Side-chain substitutions in a nanobody against cytochrome C2

The target is a protein annotated as cytochrome C2, from Alphaproteobacteria. Its binding site consists mostly of loops, bordered by strands and a helix. All structures and binding outcomes here are computed predictions, not measurements.

Target sequence: MAIDRLDAGNKIFSLGVRYNGVVTTAGIVAEDLKADARGQATQILKTIDKVLSHFGTSKGRLLTASLWVSDIRHRAGVNEAWLEWVDQAALPTRATVEAKLADPAMLVEIQVSAAV

Starting nanobody: DVQLVESGGGLVHPGGSLRLSCAASGRTSSIYYMGWFRQAPGKDREFVAAISLLSDSTYYADSVQGRFTISRDNDKNSVYLQMNSLKPEDTAVYYCAAGGLYFNVRKAENYDYWGRGTQVTVSS

The predicted pose of the binder on its target:
Amino acid sequence: MAIDRLDAGNKIFSLGVRYNGVVTTAGIVAEDLKADARGQATQILKTIDKVLSHFGTSKGRLLTASLWVSDIRHRAGVNEAWLEWVDQAALPTRATVEAKLADPAMLVEIQVSAAV
Amino acid sequence: DVQLVESGGGLVHPGGSLRLSCAASGRTSSIYYMGWFRQAPGKDREFVAAISLLSDSTYYADSVQGRFTISRDNDKNSVYLQMNSLKPEDTAVYYCAAGGLYFNVRKAENYDYWGRGTQVTVSS
């Protein structure tokens, strides 16, 4: 089976990978880090929509979601964006944990998988 | 790799307008952000505006919000910066920049490719 990759434009990772009917995204962070946790999550979820769409799938086919927050107190704002975005008929498995992210201004990072 | 060519700079009076253009050529398929930075004499290069080529989301420095508009031409990998209500403090060399996906479009170090710059001078 062929592996299909969406280039992230760097030498480190792929933005998304499709294999055997499953798409996995990179860990996605916000484009504009001045936003609060809700705003950063909103940007991330928009990017996730675009990656999934590139591979011919959507949030209606989510399998898993991993969320890393820089402080657990950001979870409420992240959940506001998530609830506006997620398909209630297709909720993925989800884990949310606190972690230091690659930049102090990053409040949340999200990685998902979806069925194609 | 990727080449960026700016045009549209010049001299204008305060309150005037200019439109900058940046054409990207070469291996553009992995370019996801294009933007504009500027540098006045004796100052650090600063962020002006950026556009995501994935989502068409736009981002602006506070100092230009509401006066400048970034846009793009899907067919030609060109971006434009419409600069209205220009002020003397907008005087600078304006650089087009492009990069792959990265975590902060406002930081110059996240852009891999740069144009040579075009001078914008706002004076009476």
């Amino acid at each position: 089976m062929a592996i299909d990759r969406l280039d992230a434009g760097n030498k480190i990772f792929s933005l998304g990978v499709r294999y055997n009917g499953v798409v996995t995204t990179a860990g996605i962070v916000a484009e504009d880090l001045k936003a609060d946790a809700r705003g950063q999550a909103t940007q991330i979820l928009k990017t996730i929509d675009k990656v999934l769409s590139h591979f011919g799938t959507s949030k209606g086919r989510l399998l898993t979601a991993s969320l890393w927050v820089s402080d657990i107190r950001h979870r409420a704002g992240v959940n506001e964006a998530w609830l506006e975005w997620v398909d209630q008929a297709a909720l993925p498995t989800r884990a949310t944990v606190e972690a230091k992210l690659a930049d102090p201004a990053m409040l949340v990072e999200i990685q998902v998988s979806a069925a194609v | 790799d990727v080449q960026l060519v700016e045009s549209g700079g010049g001299l204008v009076h305060p309150g005037g307008s200019l439109r900058l253009s940046c054409a990207a050529s070469g291996r553009t398929s992995s370019i996801y952000y294009m933007g504009w930075f500027r540098q006045a004499p004796g100052k650090d290069r600063e962020f002006v505006a950026a556009i995501s080529l994935l989502s068409d989301s736009t981002y602006y420095a506070d100092s230009v919000q509401g006066r400048f508009t970034i846009s793009r031409d899907n067919d030609k990998n060109s971006v434009y910066l419409q600069m209205n209500s220009l002020k003397p403090e907008d005087t600078a060399v304006y650089y087009c920049a492009a990069g792959g996906l990265y975590f902060n479009v406002r930081k110059a170090e996240n852009y891999d490719y740069w144009g040579r710059g075009t001078q914008v001078t706002v004076s009476s």

Residues are numbered sequentially along each chain, not by an antibody scheme. At the start, binder residues Y33, S52, Y59 and V105 hydrogen-bond to target E31, while binder D62, R106 and K107 form salt bridges with target K34, D32 and D103, respectively. Each mutant is made from, and compared with, the best binder so far, called the working design.

(1) The mutant carrying L101F and N104F in CDR3 shows a loss of predicted affinity. Originally, L101 rests against target L15 and makes a backbone hydrogen bond with target A8, while N104 lies against target L33. The mutant has no reliable bound structure. Two added rings may crowd the loop, but their effects cannot be separated, and neither is kept.

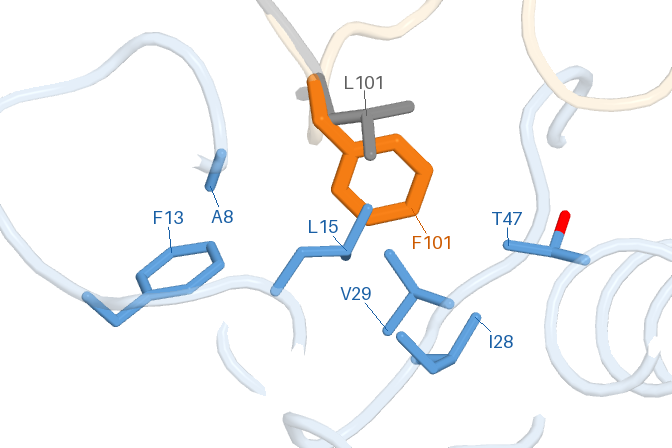
L101F near target A8, F13, L15 and V29, with the old side chain gray, the new one orange and target residues blue. Each close-up shows one of several predicted models, with close polar atoms joined by dashes; the description keeps to bonds found in a majority of the models.

(2) Computationally, S55E in CDR2 binds less well than the working design. The serine only grazes target E31 and K50, and the glutamate mutant cannot be placed with confidence. A new negative charge could pair with the lysine, but repulsion from target E31 may matter more. The serine stays.

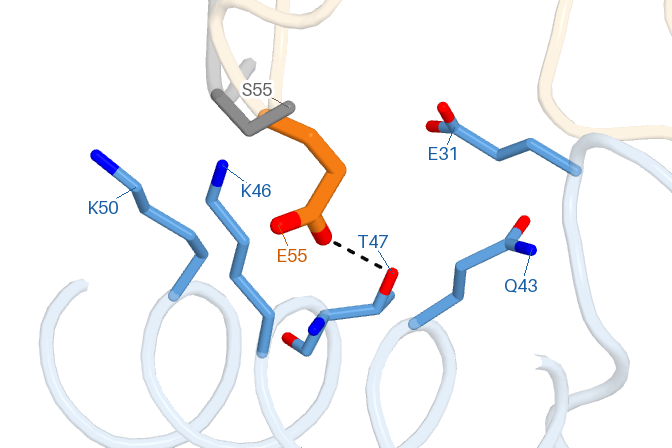
S55E with target E31, Q43, K46, T47 and K50.

(3) With S30G in CDR1 and F103G in CDR3, the binder roughly matches the working design in predicted binding. Position 30 brushes target D7 and G9 either way. G103 gives up the ring's packing on target M106 and only skims target V29, A30 and E31, while binder Y32 gains contact with target L15. The ring seems dispensable in this combination, but the pair is not adopted.

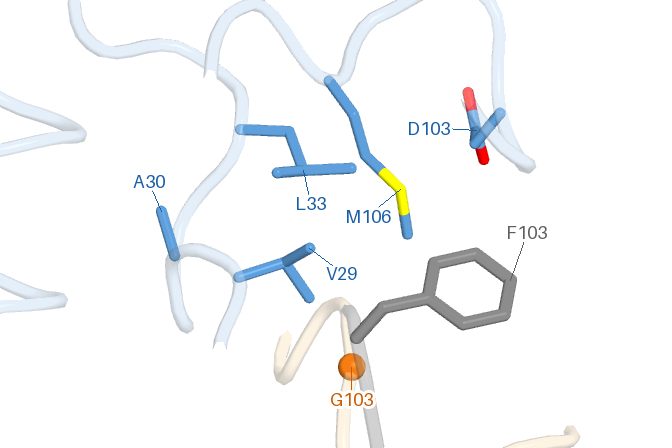
F103G with target V29, A30, L33, D103 and M106.

(4) With S55F and F103Y in place, the binder is expected to bind worse. One substitution puts a bulky ring near target E31 and K50, and the other adds a hydroxyl to the ring that meets target M106. No dependable binding geometry emerges, so the cause remains open. Both are discarded.

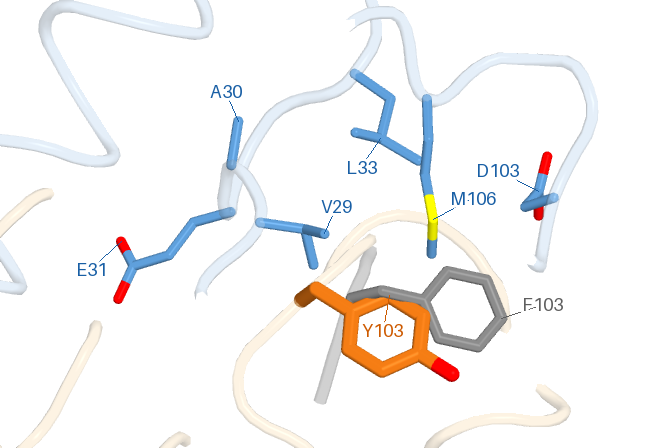
F103Y with target V29, A30, E31, L33, D103 and M106.

(5) Predicted binding by the CDR3 mutant D112E resembles that of the working design. The aspartate just reaches target G9, and the longer glutamate makes no lasting contact. This peripheral position probably contributes little, and D112 remains.

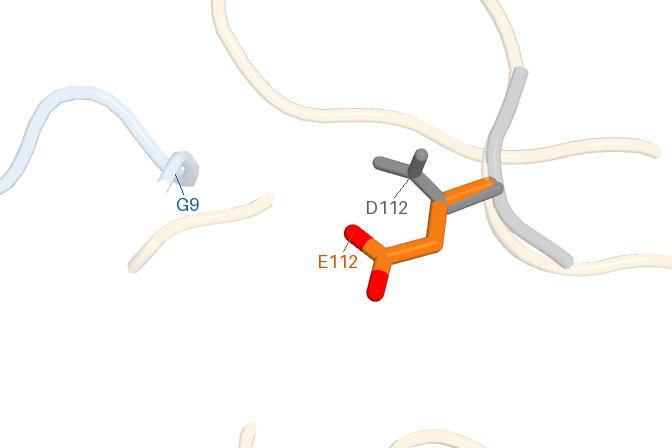
D112E with target G9.

(6) After S55G and F103I, predicted affinity is reduced. Glycine removes the hydroxyl near target E31 and may loosen CDR2, while isoleucine replaces the flat ring on target M106 with a branched chain. Without a trustworthy model of the complex, neither can be singled out, and both are dropped.

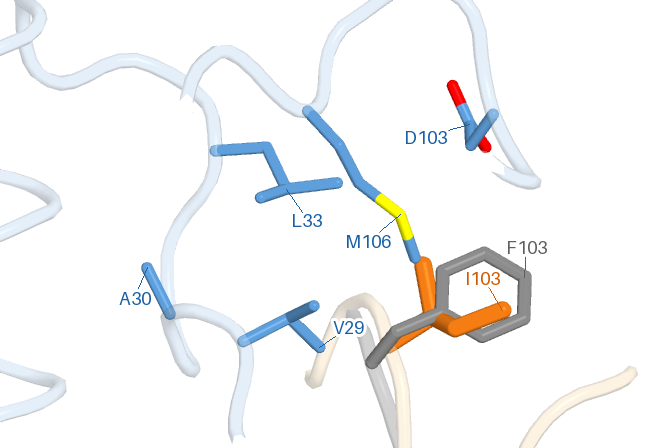
F103I with target V29, A30, L33, D103 and M106.

(7) The mutant carrying S55T in CDR2 and K107R in CDR3 shows a gain in predicted affinity. T55 packs against target K46, whereas serine made only glancing contacts. R107 merely grazes target D103, with which lysine formed a salt bridge. Threonine's extra methyl group is a plausible source of the gain, although it is not tested alone. Both substitutions enter the working design.

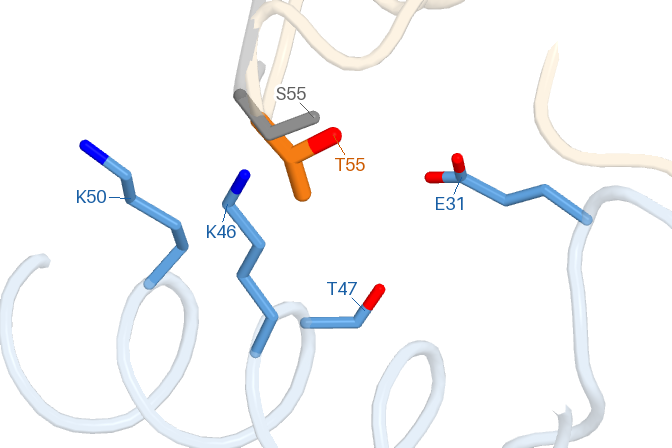
S55T with target E31, K46, T47 and K50.

(8) Computationally, R106N in CDR3 compares unfavorably with the working design. Arginine forms a salt bridge with target D32 and lies along target K34, despite their like charges. The short, neutral asparagine loses the bridge and retains only a faint contact with that lysine. These losses likely explain the result, and R106 is retained.

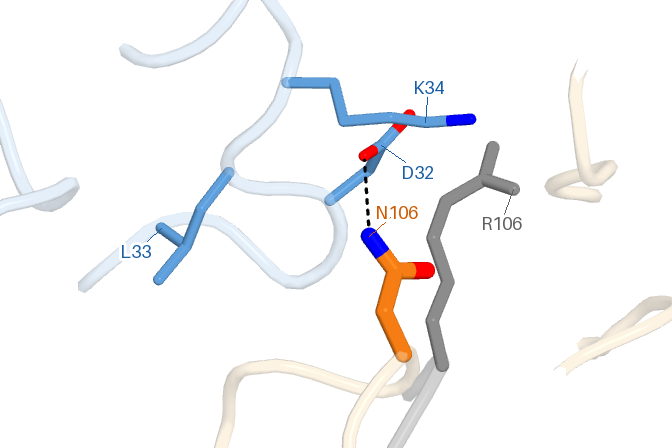
R106N with target D32, L33 and K34.

(9) With L54A and Y59R in CDR2, the binder falls far short of the working design in predicted binding. L54 leans on target K50, while Y59 hydrogen-bonds to target E31 and covers both it and target D32. The mutant has no well-defined placement. Arginine might seem suited to these acids, but the pair removes considerable packing surface, which may outweigh any attraction. Neither is kept.

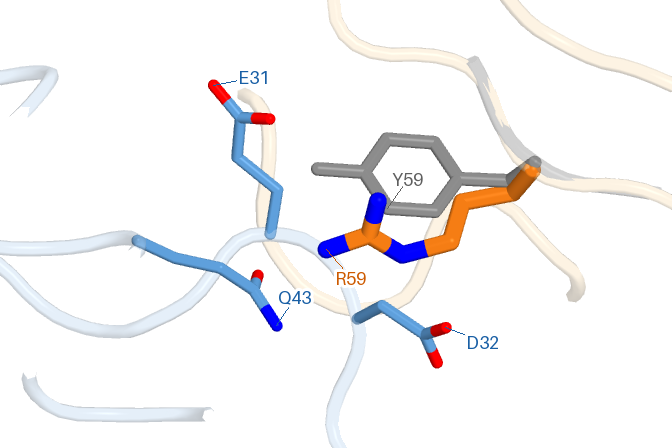
Y59R, laid onto the earlier design's pose, with target E31, D32 and Q43.

(10) With R106K in place, the binder is expected to bind much worse, and no convincing complex results. Since lysine preserves the charge, charge alone appears insufficient here. Arginine's longer reach and flat guanidinium group may be needed to engage target D32 while lying beside target K34. The arginine stays.

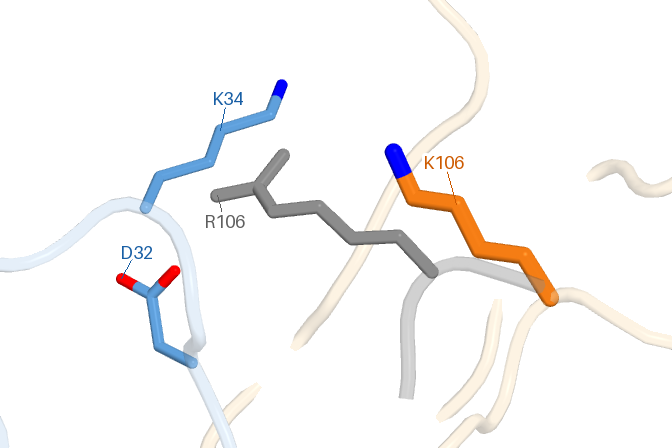
R106K with target D32 and K34.

(11) Predicted binding by the mutant with R27H in CDR1 and S52N in CDR2 trails that of the working design. Neither residue at position 27 holds a target contact. N52 preserves serine's hydrogen bond to target E31 and adds packing there, and binder Y102 gains contact with target F13. These contacts do not explain the decline. The pair is set aside.

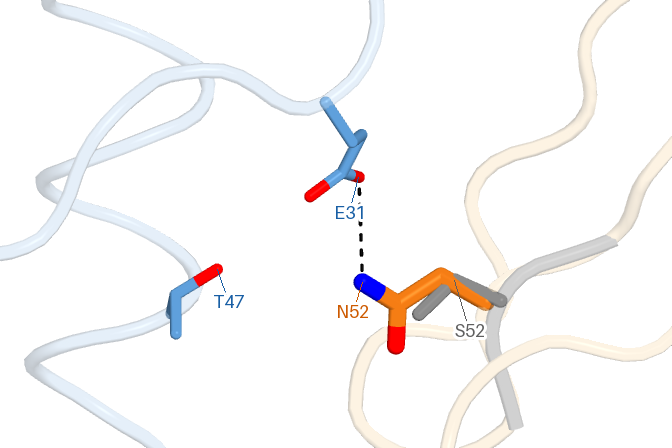
S52N with target E31 and T47.

(12) After Y33R in CDR1, predicted affinity is essentially unchanged. Tyrosine hydrogen-bonds to target E31 and packs against it, whereas arginine finds no stable partner despite its complementary charge. Other binder groups also hold this glutamate, which may make the tyrosine expendable. The working design stays as it is.

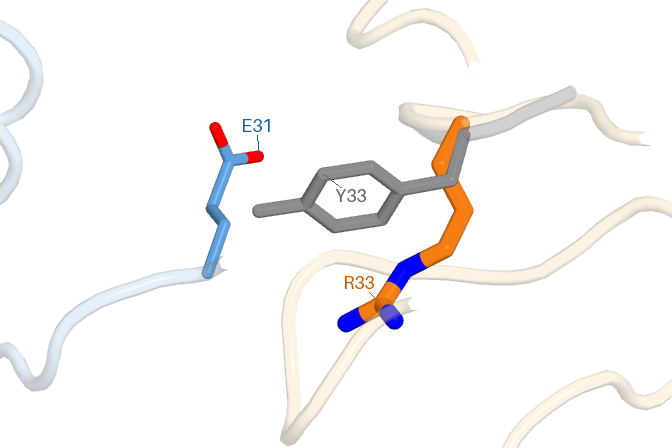
Y33R with target E31.

(13) The mutant carrying L54I and T55S in CDR2 shows a large loss of predicted affinity. I54 keeps the contact with target K50 and adds target T47, while S55 still meets target K46 and gains a hydrogen bond to target E31. The contacts give no reason for such a loss, though moving one branch and removing another could alter the loop's fit. L54 and T55 remain.

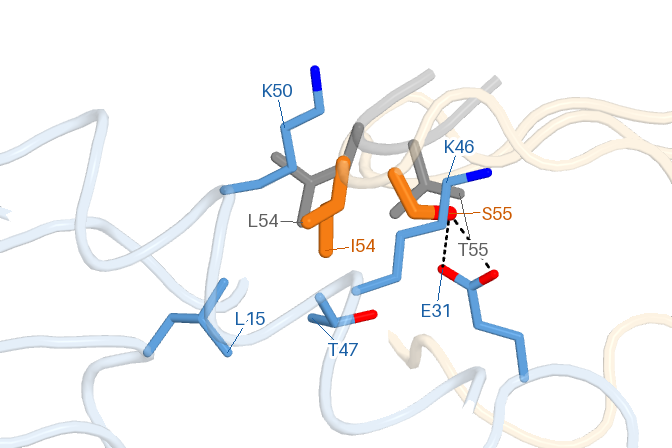
T55S and L54I with target L15, E31, K46, T47 and K50.

(14) Computationally, the mutant with Y32R and Y33P in CDR1 binds better than the working design. R32 keeps the hydrogen bond to the backbone of target D7 but loses tyrosine's packing on target D7 and A8. P33 gives up the contacts with target E31. Elsewhere, binder T55 gains a hydrogen bond to that glutamate, and binder Y102 replaces L101 against target L15 and hydrogen-bonds to the backbone of target V29. The benefit may therefore be indirect, with the pair letting neighboring loops settle closer. Both are carried forward.

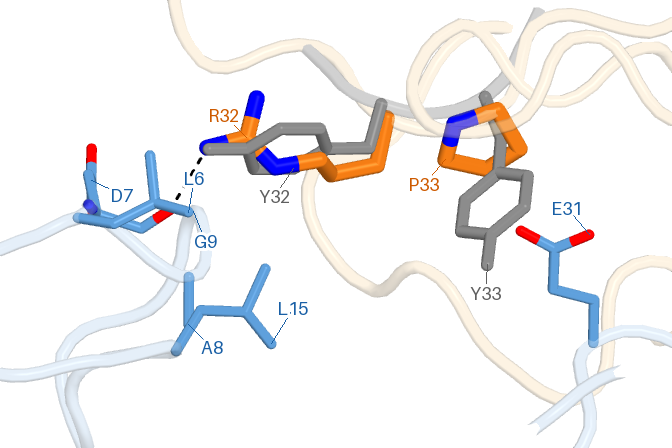
Y32R and Y33P with target L6, D7, A8, G9, L15 and E31.

(15) With N104F in CDR3, the binder outperforms the working design in predicted binding. Asparagine contacts target L33 and makes a backbone hydrogen bond with target E31. Phenylalanine lacks that bond but spreads across target L33, D103 and M106. Binder V105 also loses its backbone bond to target E31 and gains packing on target D32. Covering the leucine and methionine with a nonpolar ring probably repays these losses, and N104F is kept. Its different fate in mutant 1 may reflect either L101F or the earlier background.

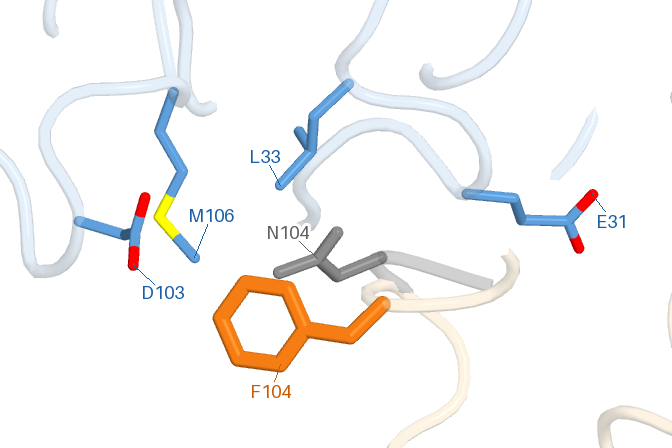
N104F with target E31, L33, D103 and M106.

(16) With L54D in CDR2 and R106Q in CDR3, the binder is expected to bind far worse. L54 now packs on target L15, a poor neighbor for a charged aspartate, and neutral glutamine cannot reproduce the salt bridge to target D32. Either could be responsible, as the mutant lacks a credible bound structure. Both are rejected.

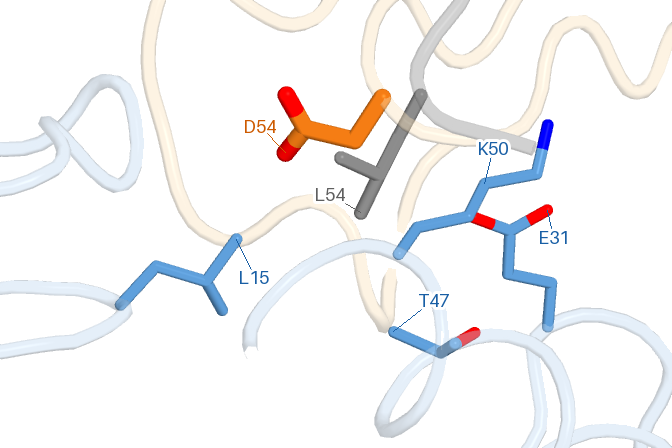
L54D with target L15, E31, T47 and K50.

(17) Predicted binding by the CDR3 mutant with F103I and R106K lags far behind that of the working design, and its placement is uncertain. The substitutions remove the ring lying on target V29 and M106 and the arginine paired with target D32. R106K alone caused a large predicted loss earlier, so little can be inferred about isoleucine. Neither is adopted.

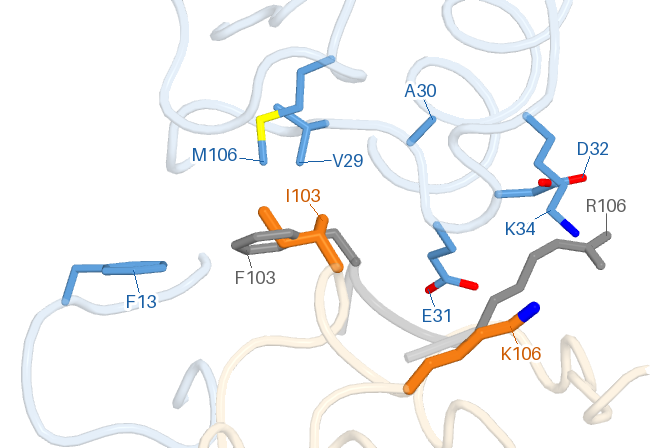
F103I and R106K with target F13, V29, A30, E31, D32, K34 and M106.

(18) After R32K in CDR1 and T55E in CDR2, predicted affinity is sharply reduced. K32 rests on target G9 instead of bonding to the backbone of target D7. E55 loses threonine's hydrogen bond to target E31 and its packing on target E31, K46 and T47. The binder shifts, gaining packing from L54 to target K50 and from L101 to target F13, but breaking the polar links from S30, S57 and D62 to target D7, K46 and K34, respectively. Repulsion from target E31 would fit mutant 2 as well, although R32K may contribute. The pair is not kept.

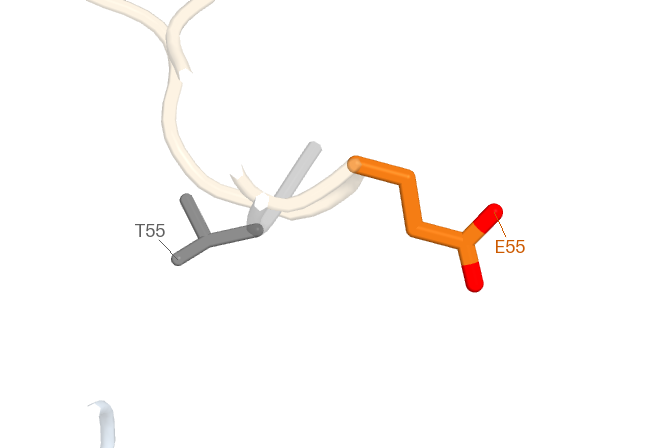
T55E, with the old binder laid onto the new pose and no target residue close enough to be drawn.

The best design overall is mutant 15, which combines Y32R, Y33P, S55T, N104F and K107R. Its modelled interface is confident, and it is predicted to bind far better than the starting nanobody.

Final nanobody: DVQLVESGGGLVHPGGSLRLSCAASGRTSSIRPMGWFRQAPGKDREFVAAISLLTDSTYYADSVQGRFTISRDNDKNSVYLQMNSLKPEDTAVYYCAAGGLYFFVRRAENYDYWGRGTQVTVSS

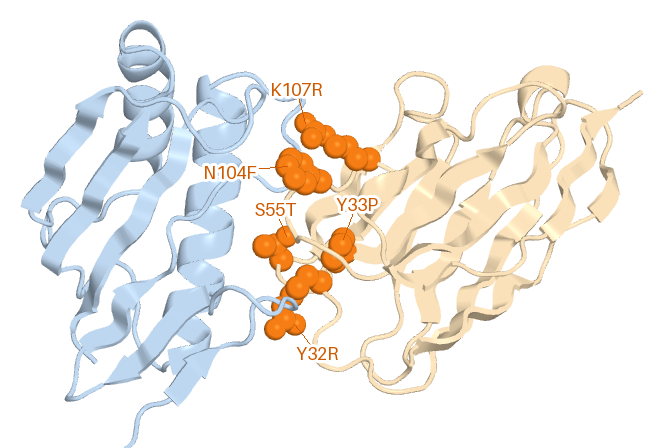
The final complex, with the target pale blue, the binder pale orange and side chains that differ from the start as orange spheres.

For this target, the predictions favor a binder that surrounds target E31 with neutral hydroxyl groups, here from S52, T55 and Y59, and covers the nearby nonpolar surface with aromatic rings. Binder Y102 and F103 lie over target F13, L15, V29 and M106, and F104 extends the cover to target L33. Single substitutions give the clearest support for phenylalanine at binder position 104 and for arginine at 106, facing target D32. Around this core, binder S30 and R32 hydrogen-bond to target D7, L54 meets target L15, and D62 and R107 form salt bridges with target K34 and D103. Binder positions 33 and 112 appear tolerant of change.

The predictions argue against glutamate at binder position 55 and against replacing R106, even with lysine. Changes to L54 or Y59 also warrant caution, although they accompany large predicted losses only as members of pairs.